# Mutations in a nanobody designed against Bacteroidia dihydrofolate reductase

Target, dihydrofolate reductase from Bacteroidia: MKLSIIVAVAADNAIGKNNDLLWHLPADLKRFKETTMGHTVIMGRNTFYSLPKGALPNRRNIIISTTLKEVSGAECFPSVEKALEAVAQEKEVFVIGGAQLYRATLPFADRLYFTRVSASFGEADTFFPDVNFTEWRPIRSQHFEADEKNIYATTLTIYDRIPYFFNTNKR

Starting nanobody binder, numbered sequentially: EVQLVESGGGLVQTGDSLRLSCAASGSSSISFFAAWFRQAPGKQRELVARVFGRDSLDYADFAKVRFTISRDTAKQTVYLQMSSLRPEDTAVYYCAVLSGSGAYWGQGTQVTVSS

All structures and outcomes described here were computed, and none was measured.

## Design 1: leucine in place of Gly53

Binder Gly53, in CDR2, had no steady target contact. Following its replacement with leucine, predicted binding was reduced, and the starting design remained the current lead. The variant had no reliable pose from which to infer a cause.

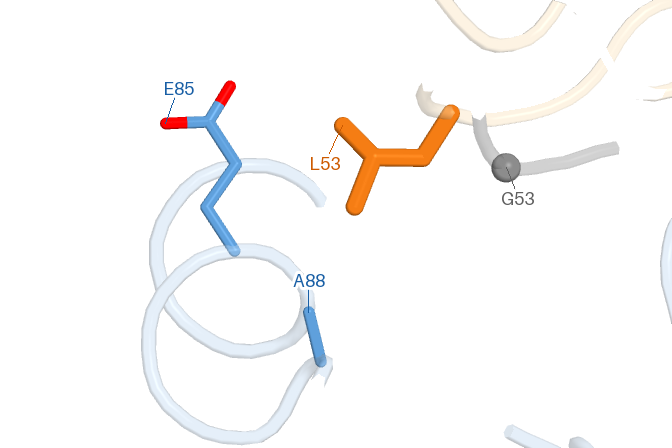
Leucine in place of Gly53, with target Glu85 and Ala88 (old side chain gray, new orange, target residues blue). Here and below, any dashes link polar atoms that lie close in one sampled model; the text goes by what most predictions agree on, which may be fewer bonds.

## Design 2: isoleucine in place of Gly102

Binder Gly102, in CDR3, only grazed target Ala104. The isoleucine variant was predicted to engage the target far more strongly and became the current lead.

Isoleucine also only grazed that alanine, but the binder shifted. Its Gly100 and Ser101 gained hydrogen bonds to the backbone of target Glu81 and Val80, respectively, and its Arg50 and Asp58 moved away from like charges. Replacing a flexible glycine may have steadied the loop.

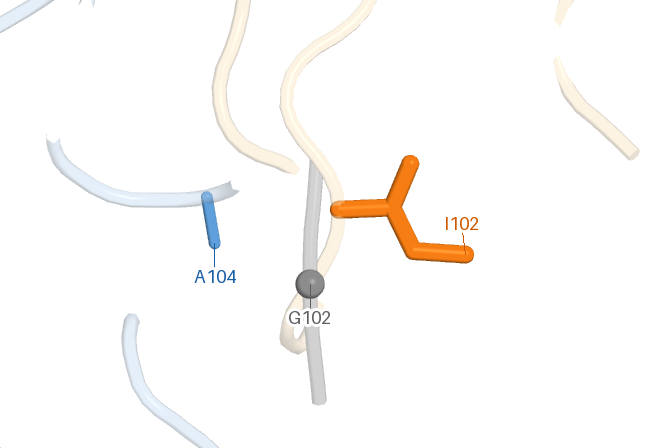
Isoleucine in place of Gly102, with target Ala104.

## Design 3: leucine in place of Arg50 and Tyr59, isoleucine in place of Ser99, glycine in place of Ala103

In CDR2, binder Arg50 formed a salt bridge with target Asp110 and a hydrogen bond to the target's Phe108 backbone, while binder Tyr59 brushed target Phe165. In CDR3, Ser99 brushed target Glu81, and Ala103 rested on target Ala104 and Pro107.

Given these four mutations, predicted binding dropped sharply, and none was kept. No dependable pose emerged. Leucine cannot supply arginine's polar bonds, a plausible but unisolated cause.

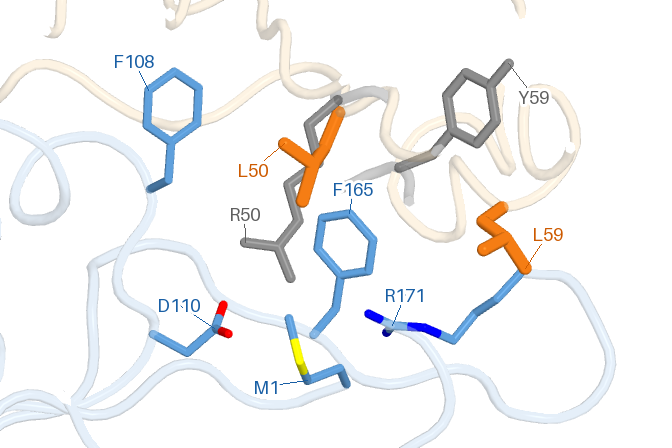
Leucine in place of Arg50 and Tyr59, laid onto the earlier design's pose, with target Met1, Phe108, Asp110, Phe165 and Arg171.

## Design 4: leucine in place of Asp58 and Ala103

Binder Asp58, in CDR2, lay against target Phe165 and Arg171, and binder Ala103 against target Ala104 and Pro107. Predicted binding after both became leucine was much weaker, so the current lead stood.

Binder Leu58 met target Tyr164, and binder Leu103 met target Pro107 and Phe108. The pose shifted, and binder Gly100 lost its backbone bond to target Val80. The added bulk may have displaced CDR3 in this background.

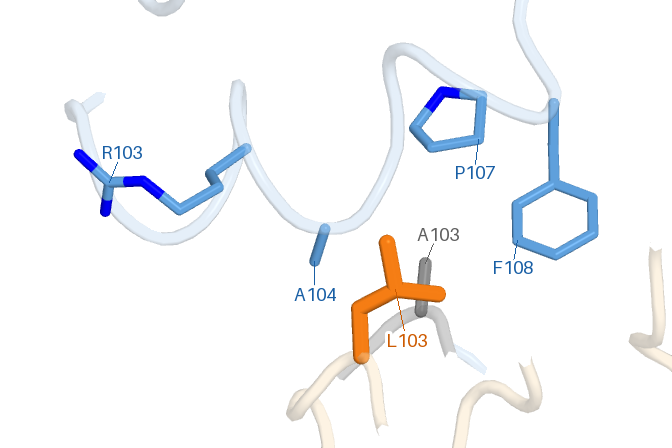
Leucine in place of Ala103, with target Arg103, Ala104, Pro107 and Phe108.

## Design 5: leucine in place of Gly53

Binder Gly53 still lacked a steady contact in the Ile102 background. Introduced here, leucine was a setback for predicted binding and was not kept.

It packed against target Glu85, but binder Phe33 lost that residue, binder Phe52 lost target Leu3, and binder Gly100 lost its bond to target Val80. These losses may have outweighed the new packing.

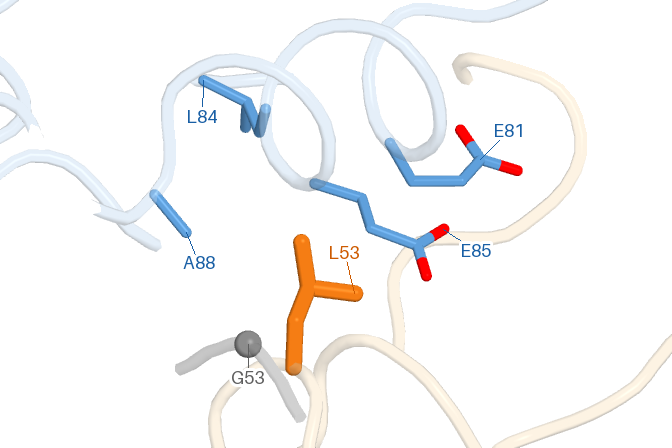
Leucine in place of Gly53, with target Glu81, Leu84, Glu85 and Ala88.

## Design 6: tyrosine in place of Ser31

Binder Ser31, in CDR1, sat against target Glu81. Computed binding strength for the tyrosine variant seemed lower than for the current lead, and serine stayed. Tyrosine found no steady contact, perhaps because its ring did not fit where the small serine had.

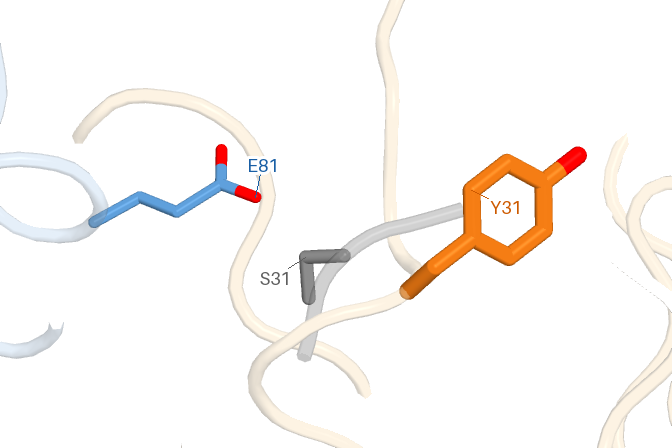
Tyrosine in place of Ser31, with target Glu81.

## Design 7: tyrosine in place of Phe32, glycine in place of Asp58, valine in place of Leu98, threonine in place of Gly100

Binder Phe32, in CDR1, contacted target Glu85, and binder Asp58 contacted target Phe165 and Arg171. In CDR3, Leu98 packed against target Val80 and Phe108, while the Gly100 backbone hydrogen-bonded to target Val80 and Glu81.

Following these mutations, predicted binding was greatly reduced, and all were discarded. The binder could not be placed reliably. Valine's shorter reach or threonine's restriction of the backbone might have contributed, but neither was tested alone.

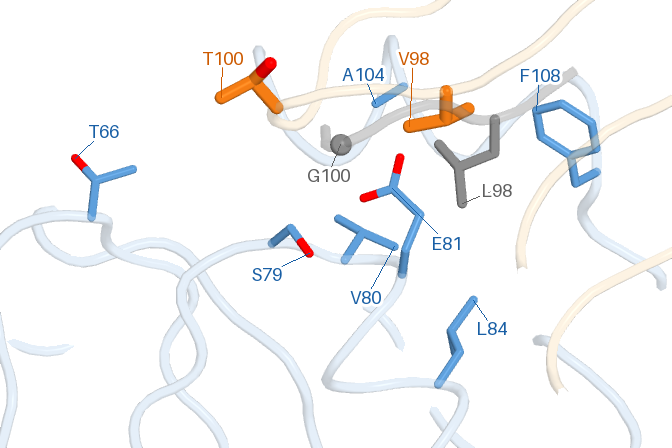
Valine in place of Leu98 and threonine in place of Gly100, with target Thr66, Ser79, Val80, Glu81, Leu84, Ala104 and Phe108.

## Design 8: valine in place of Ala34, glutamate in place of Ser99

Binder Ala34, in CDR1, lightly touched target Phe108, as binder Ser99 did target Glu81. The double variant was predicted to engage the target more strongly than the current lead did, and replaced it.

Valine's contact remained marginal, and glutamate brought a negative charge close to target Glu81, which would ordinarily repel it. The contacts did not explain the gain.

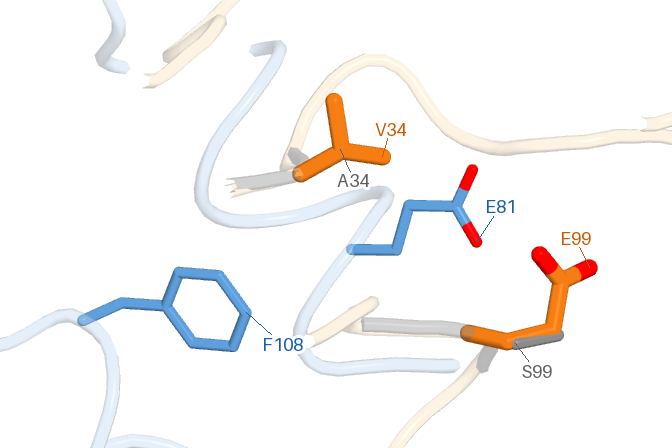
Glutamate in place of Ser99 and valine in place of Ala34, with target Glu81 and Phe108.

## Design 9: proline in place of Phe32, leucine in place of Gly53, Asp58 and Ala103

Binder Phe32 now only brushed target Glu81 and Glu85, and binder Asp58 brushed target Asn167. Binder Gly53 had no steady partner, and binder Ala103 rested on target Ala104 and Pro107. Given all four mutations, predicted binding rose, and this design became the current lead.

In a shifted pose, proline grazed target Glu85. Binder Leu53 packed against target Glu85 and Ala88, binder Leu58 against target Arg161 and Tyr164, and binder Leu103 against target Pro107. Binder Phe33 and framework Phe37 gained target Phe108 and Pro107, respectively. All three leucines had appeared in unfavorable designs, so their value probably depended on one another or on Pro32, Val34 and Glu99 in the binder.

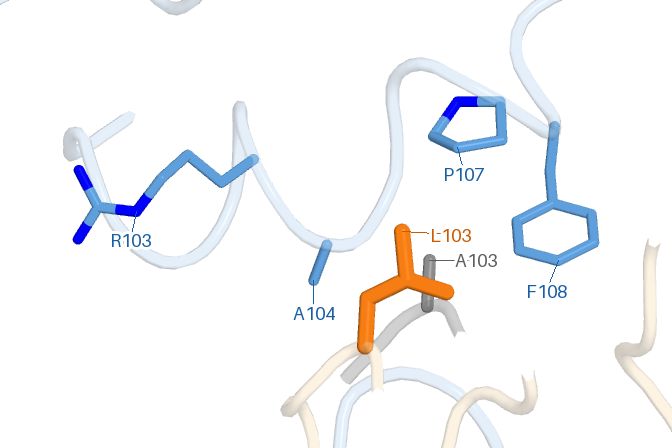
Leucine in place of Ala103, with target Arg103, Ala104, Pro107 and Phe108.

## Design 10: methionine in place of Arg50

Binder Arg50 now hydrogen-bonded to the backbone of target Pro107, Phe108 and Ala109. It also packed on target Phe108 and formed a salt bridge with target Asp110, despite the nearby positive charge of target Arg161. Predicted binding after the change to methionine was far weaker, and arginine stayed.

Methionine preserved only the Phe108 packing, and binder Leu58 lost target Arg161. This single mutation suggested that arginine's charged, hydrogen-donating tip mattered more than its length.

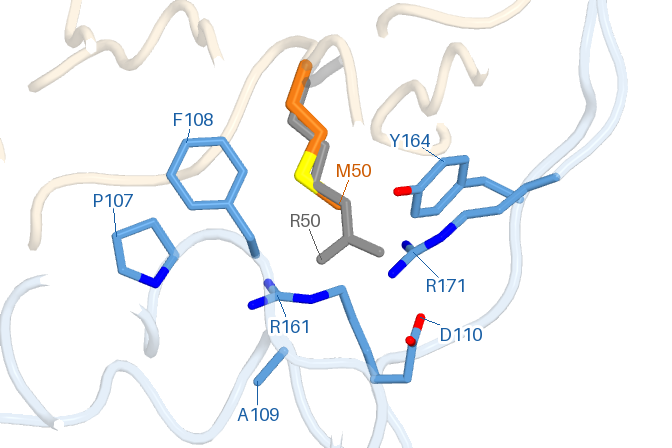
Methionine in place of Arg50, with target Pro107, Phe108, Ala109, Asp110, Arg161, Tyr164 and Arg171.

## Design 11: threonine in place of Arg50, glutamate in place of Asp55, aspartate in place of Tyr59, valine in place of Leu103

Binder Arg50 held its polar network, and its CDR2 neighbor Asp55 skimmed target Asn167 and Asn169. Binder Tyr59 and Leu103 lay on target Phe165 and Pro107, respectively. Introduced together, the mutations were a major setback for predicted binding and were dropped.

The pose moved. Threonine scarcely reached target Phe108 and Thr168, neither new acidic residue made steady contact, and valine packed on target Ala104. Losing arginine probably contributed, as in design 10.

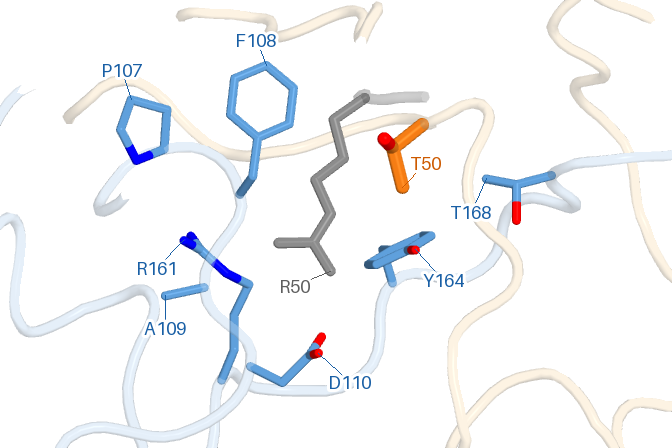
Threonine in place of Arg50, with target Pro107, Phe108, Ala109, Asp110, Arg161, Tyr164 and Thr168.

## Design 12: valine in place of Phe52, tyrosine in place of Arg54

In CDR2, binder Phe52 covered target Met1, Leu3 and Phe108, and binder Arg54 formed a salt bridge with target Glu85. Computed binding strength for the double variant seemed about level with the current lead, which was retained.

Valine reached only target Phe108, tyrosine grazed target Glu85, and binder Ser101 lost its hydrogen bonds. New packing elsewhere, including binder Ala35 on target Phe108, was of uncertain value, and the contacts left the tolerance unexplained.

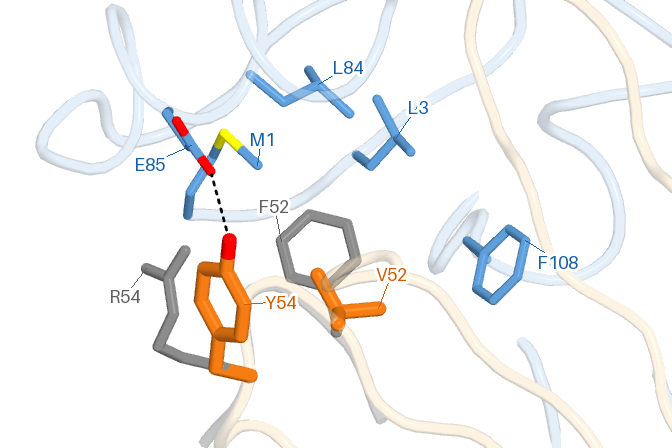
Valine in place of Phe52 and tyrosine in place of Arg54, with target Met1, Leu3, Leu84, Glu85 and Phe108.

## Design 13: glutamine in place of Leu103

Binder Leu103 packed against target Pro107. Following its replacement with glutamine, predicted binding was greatly reduced, and leucine stayed.

Glutamine kept that contact and added a hydrogen bond to the backbone of target Arg103. However, the pose shifted: binder Phe33 and Arg50 lost their packing on target Phe108, and Arg50 lost its bond to target Pro107. The new polar bond may have favored a poorer overall fit.

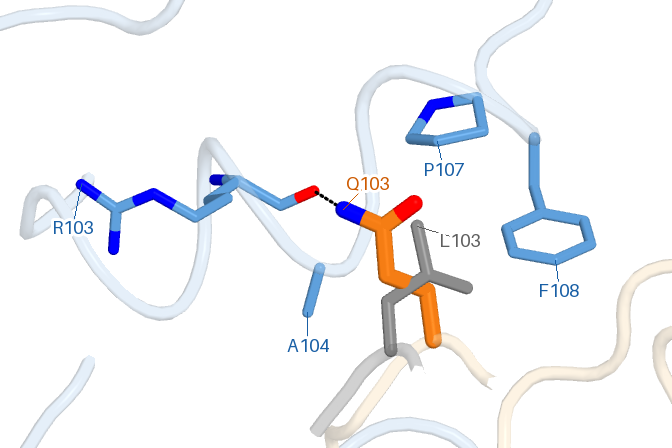
Glutamine in place of Leu103, with target Arg103, Ala104, Pro107 and Phe108.

## Design 14: asparagine in place of Ser56

Binder Ser56, in CDR2, had no steady contact. The asparagine variant was predicted to engage the target about as strongly as the current lead did, and was not adopted. Asparagine only brushed target Phe166, consistent with a peripheral position.

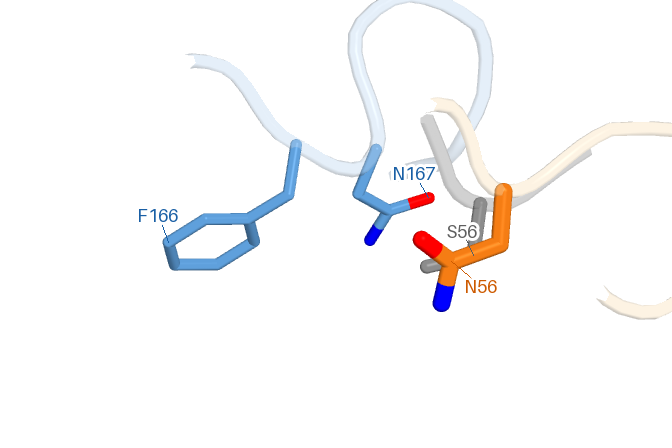
Asparagine in place of Ser56, with target Phe166 and Asn167.

## Design 15: phenylalanine in place of Leu57, tyrosine in place of Leu98

Binder Leu57, in CDR2, skimmed target Phe165, Phe166 and Asn167, whereas binder Leu98 nestled against target Val80, Ala104 and Phe108. Given both aromatic replacements, predicted binding dropped steeply, and neither was kept.

No trustworthy pose resulted. Tyrosine may have been too large and polar for that hydrophobic patch, although phenylalanine could have shared responsibility.

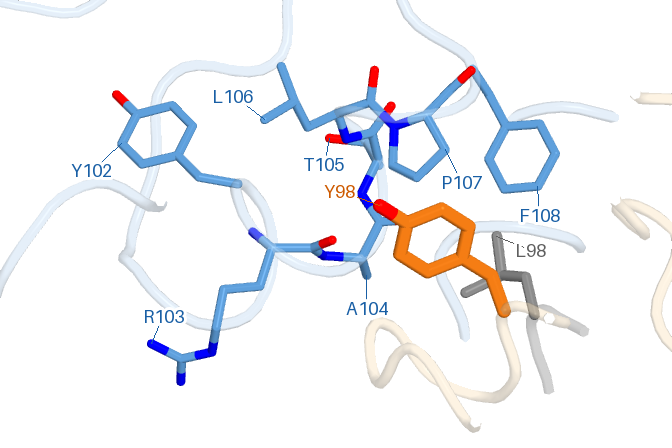
Tyrosine in place of Leu98, laid onto the earlier design's pose, with target Tyr102, Arg103, Ala104, Thr105, Leu106, Pro107 and Phe108.

## Design 16: isoleucine in place of Leu57

Binder Leu57 made only glancing contact with target Phe165, Phe166 and Asn167. Predicted binding after the change to isoleucine was about the same, and the current lead stood. Isoleucine had no steady partner, suggesting that those contacts contributed little.

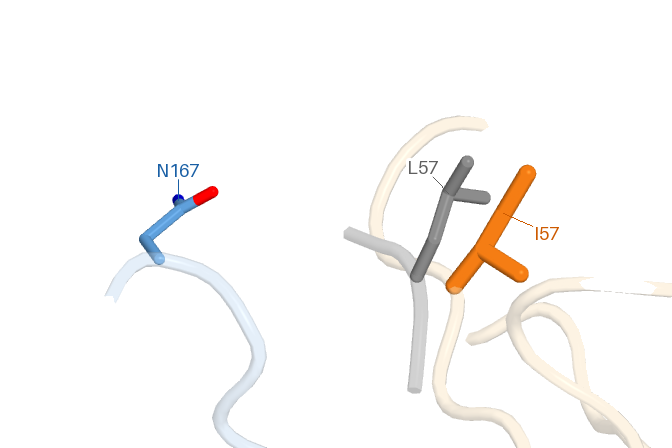
Isoleucine in place of Leu57, with target Asn167.

## Design 17: isoleucine in place of Phe52

Binder Phe52 lay across target Met1, Leu3 and Phe108. Introduced alone, isoleucine was a large setback for predicted binding and was rejected.

It retained only target Phe108, binder Ser101 lost its hydrogen bonds, and binder Leu53 lost target Ala88. Design 12 had tolerated most of these losses with valine and an accompanying tyrosine, so the missing ring did not fully explain the result.

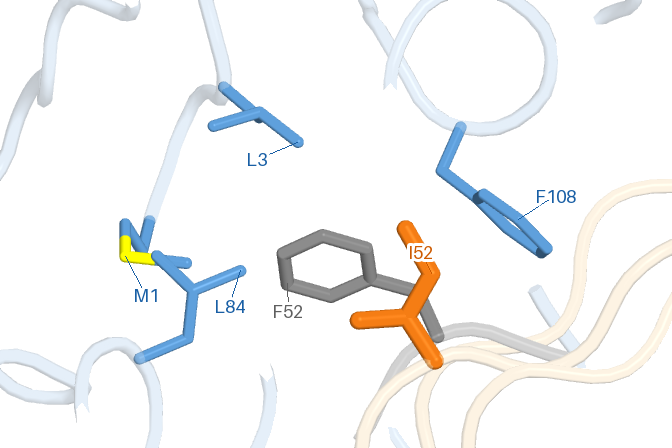
Isoleucine in place of Phe52, with target Met1, Leu3, Leu84 and Phe108.

## Final design and target preferences

Design 9 was best overall, with a confidently modelled interface and far stronger predicted binding than the starting nanobody. It carried Pro32, Val34, Leu53, Leu58, Glu99, Ile102 and Leu103.

Final sequence: EVQLVESGGGLVQTGDSLRLSCAASGSSSISPFVAWFRQAPGKQRELVARVFLRDSLLYADFAKVRFTISRDTAKQTVYLQMSSLRPEDTAVYYCAVLEGSILYWGQGTQVTVSS

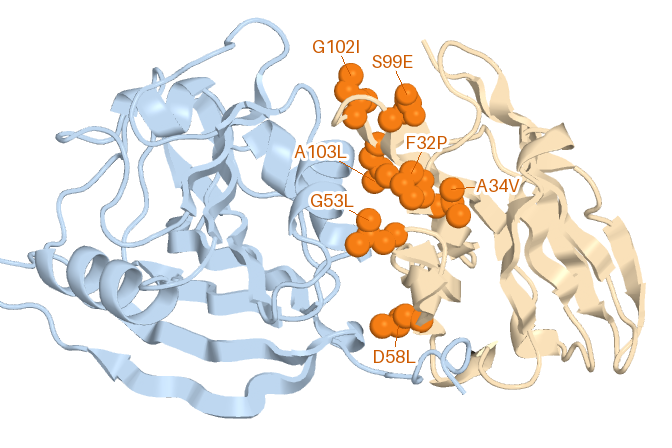
The final complex, with the target pale blue, the binder pale orange and side chains that differ from the start as orange spheres.

The predictions favored arginine at binder position 50, bonding to target Asp110 and the adjacent backbone. Around it, they favored hydrophobic cover of target Phe108 by binder Phe33, Phe52 and Leu98, and of target Pro107 by binder Phe37 and Leu103. In CDR3, isoleucine at 102 gave the clearest single gain, apparently by helping Gly100 and Ser101 hydrogen-bond to target Val80 and Glu81. Leucines at binder positions 53 and 58 were favored only in combination with other mutations, while positions 56 and 57 tolerated conservative changes.

The predictions argued against uncharged replacements for binder Arg50, glutamine at 103, isoleucine at 52 and, in the background tested, tyrosine at 31. Changes to binder Leu98 and Gly100 also looked risky, although they were tested only alongside other mutations.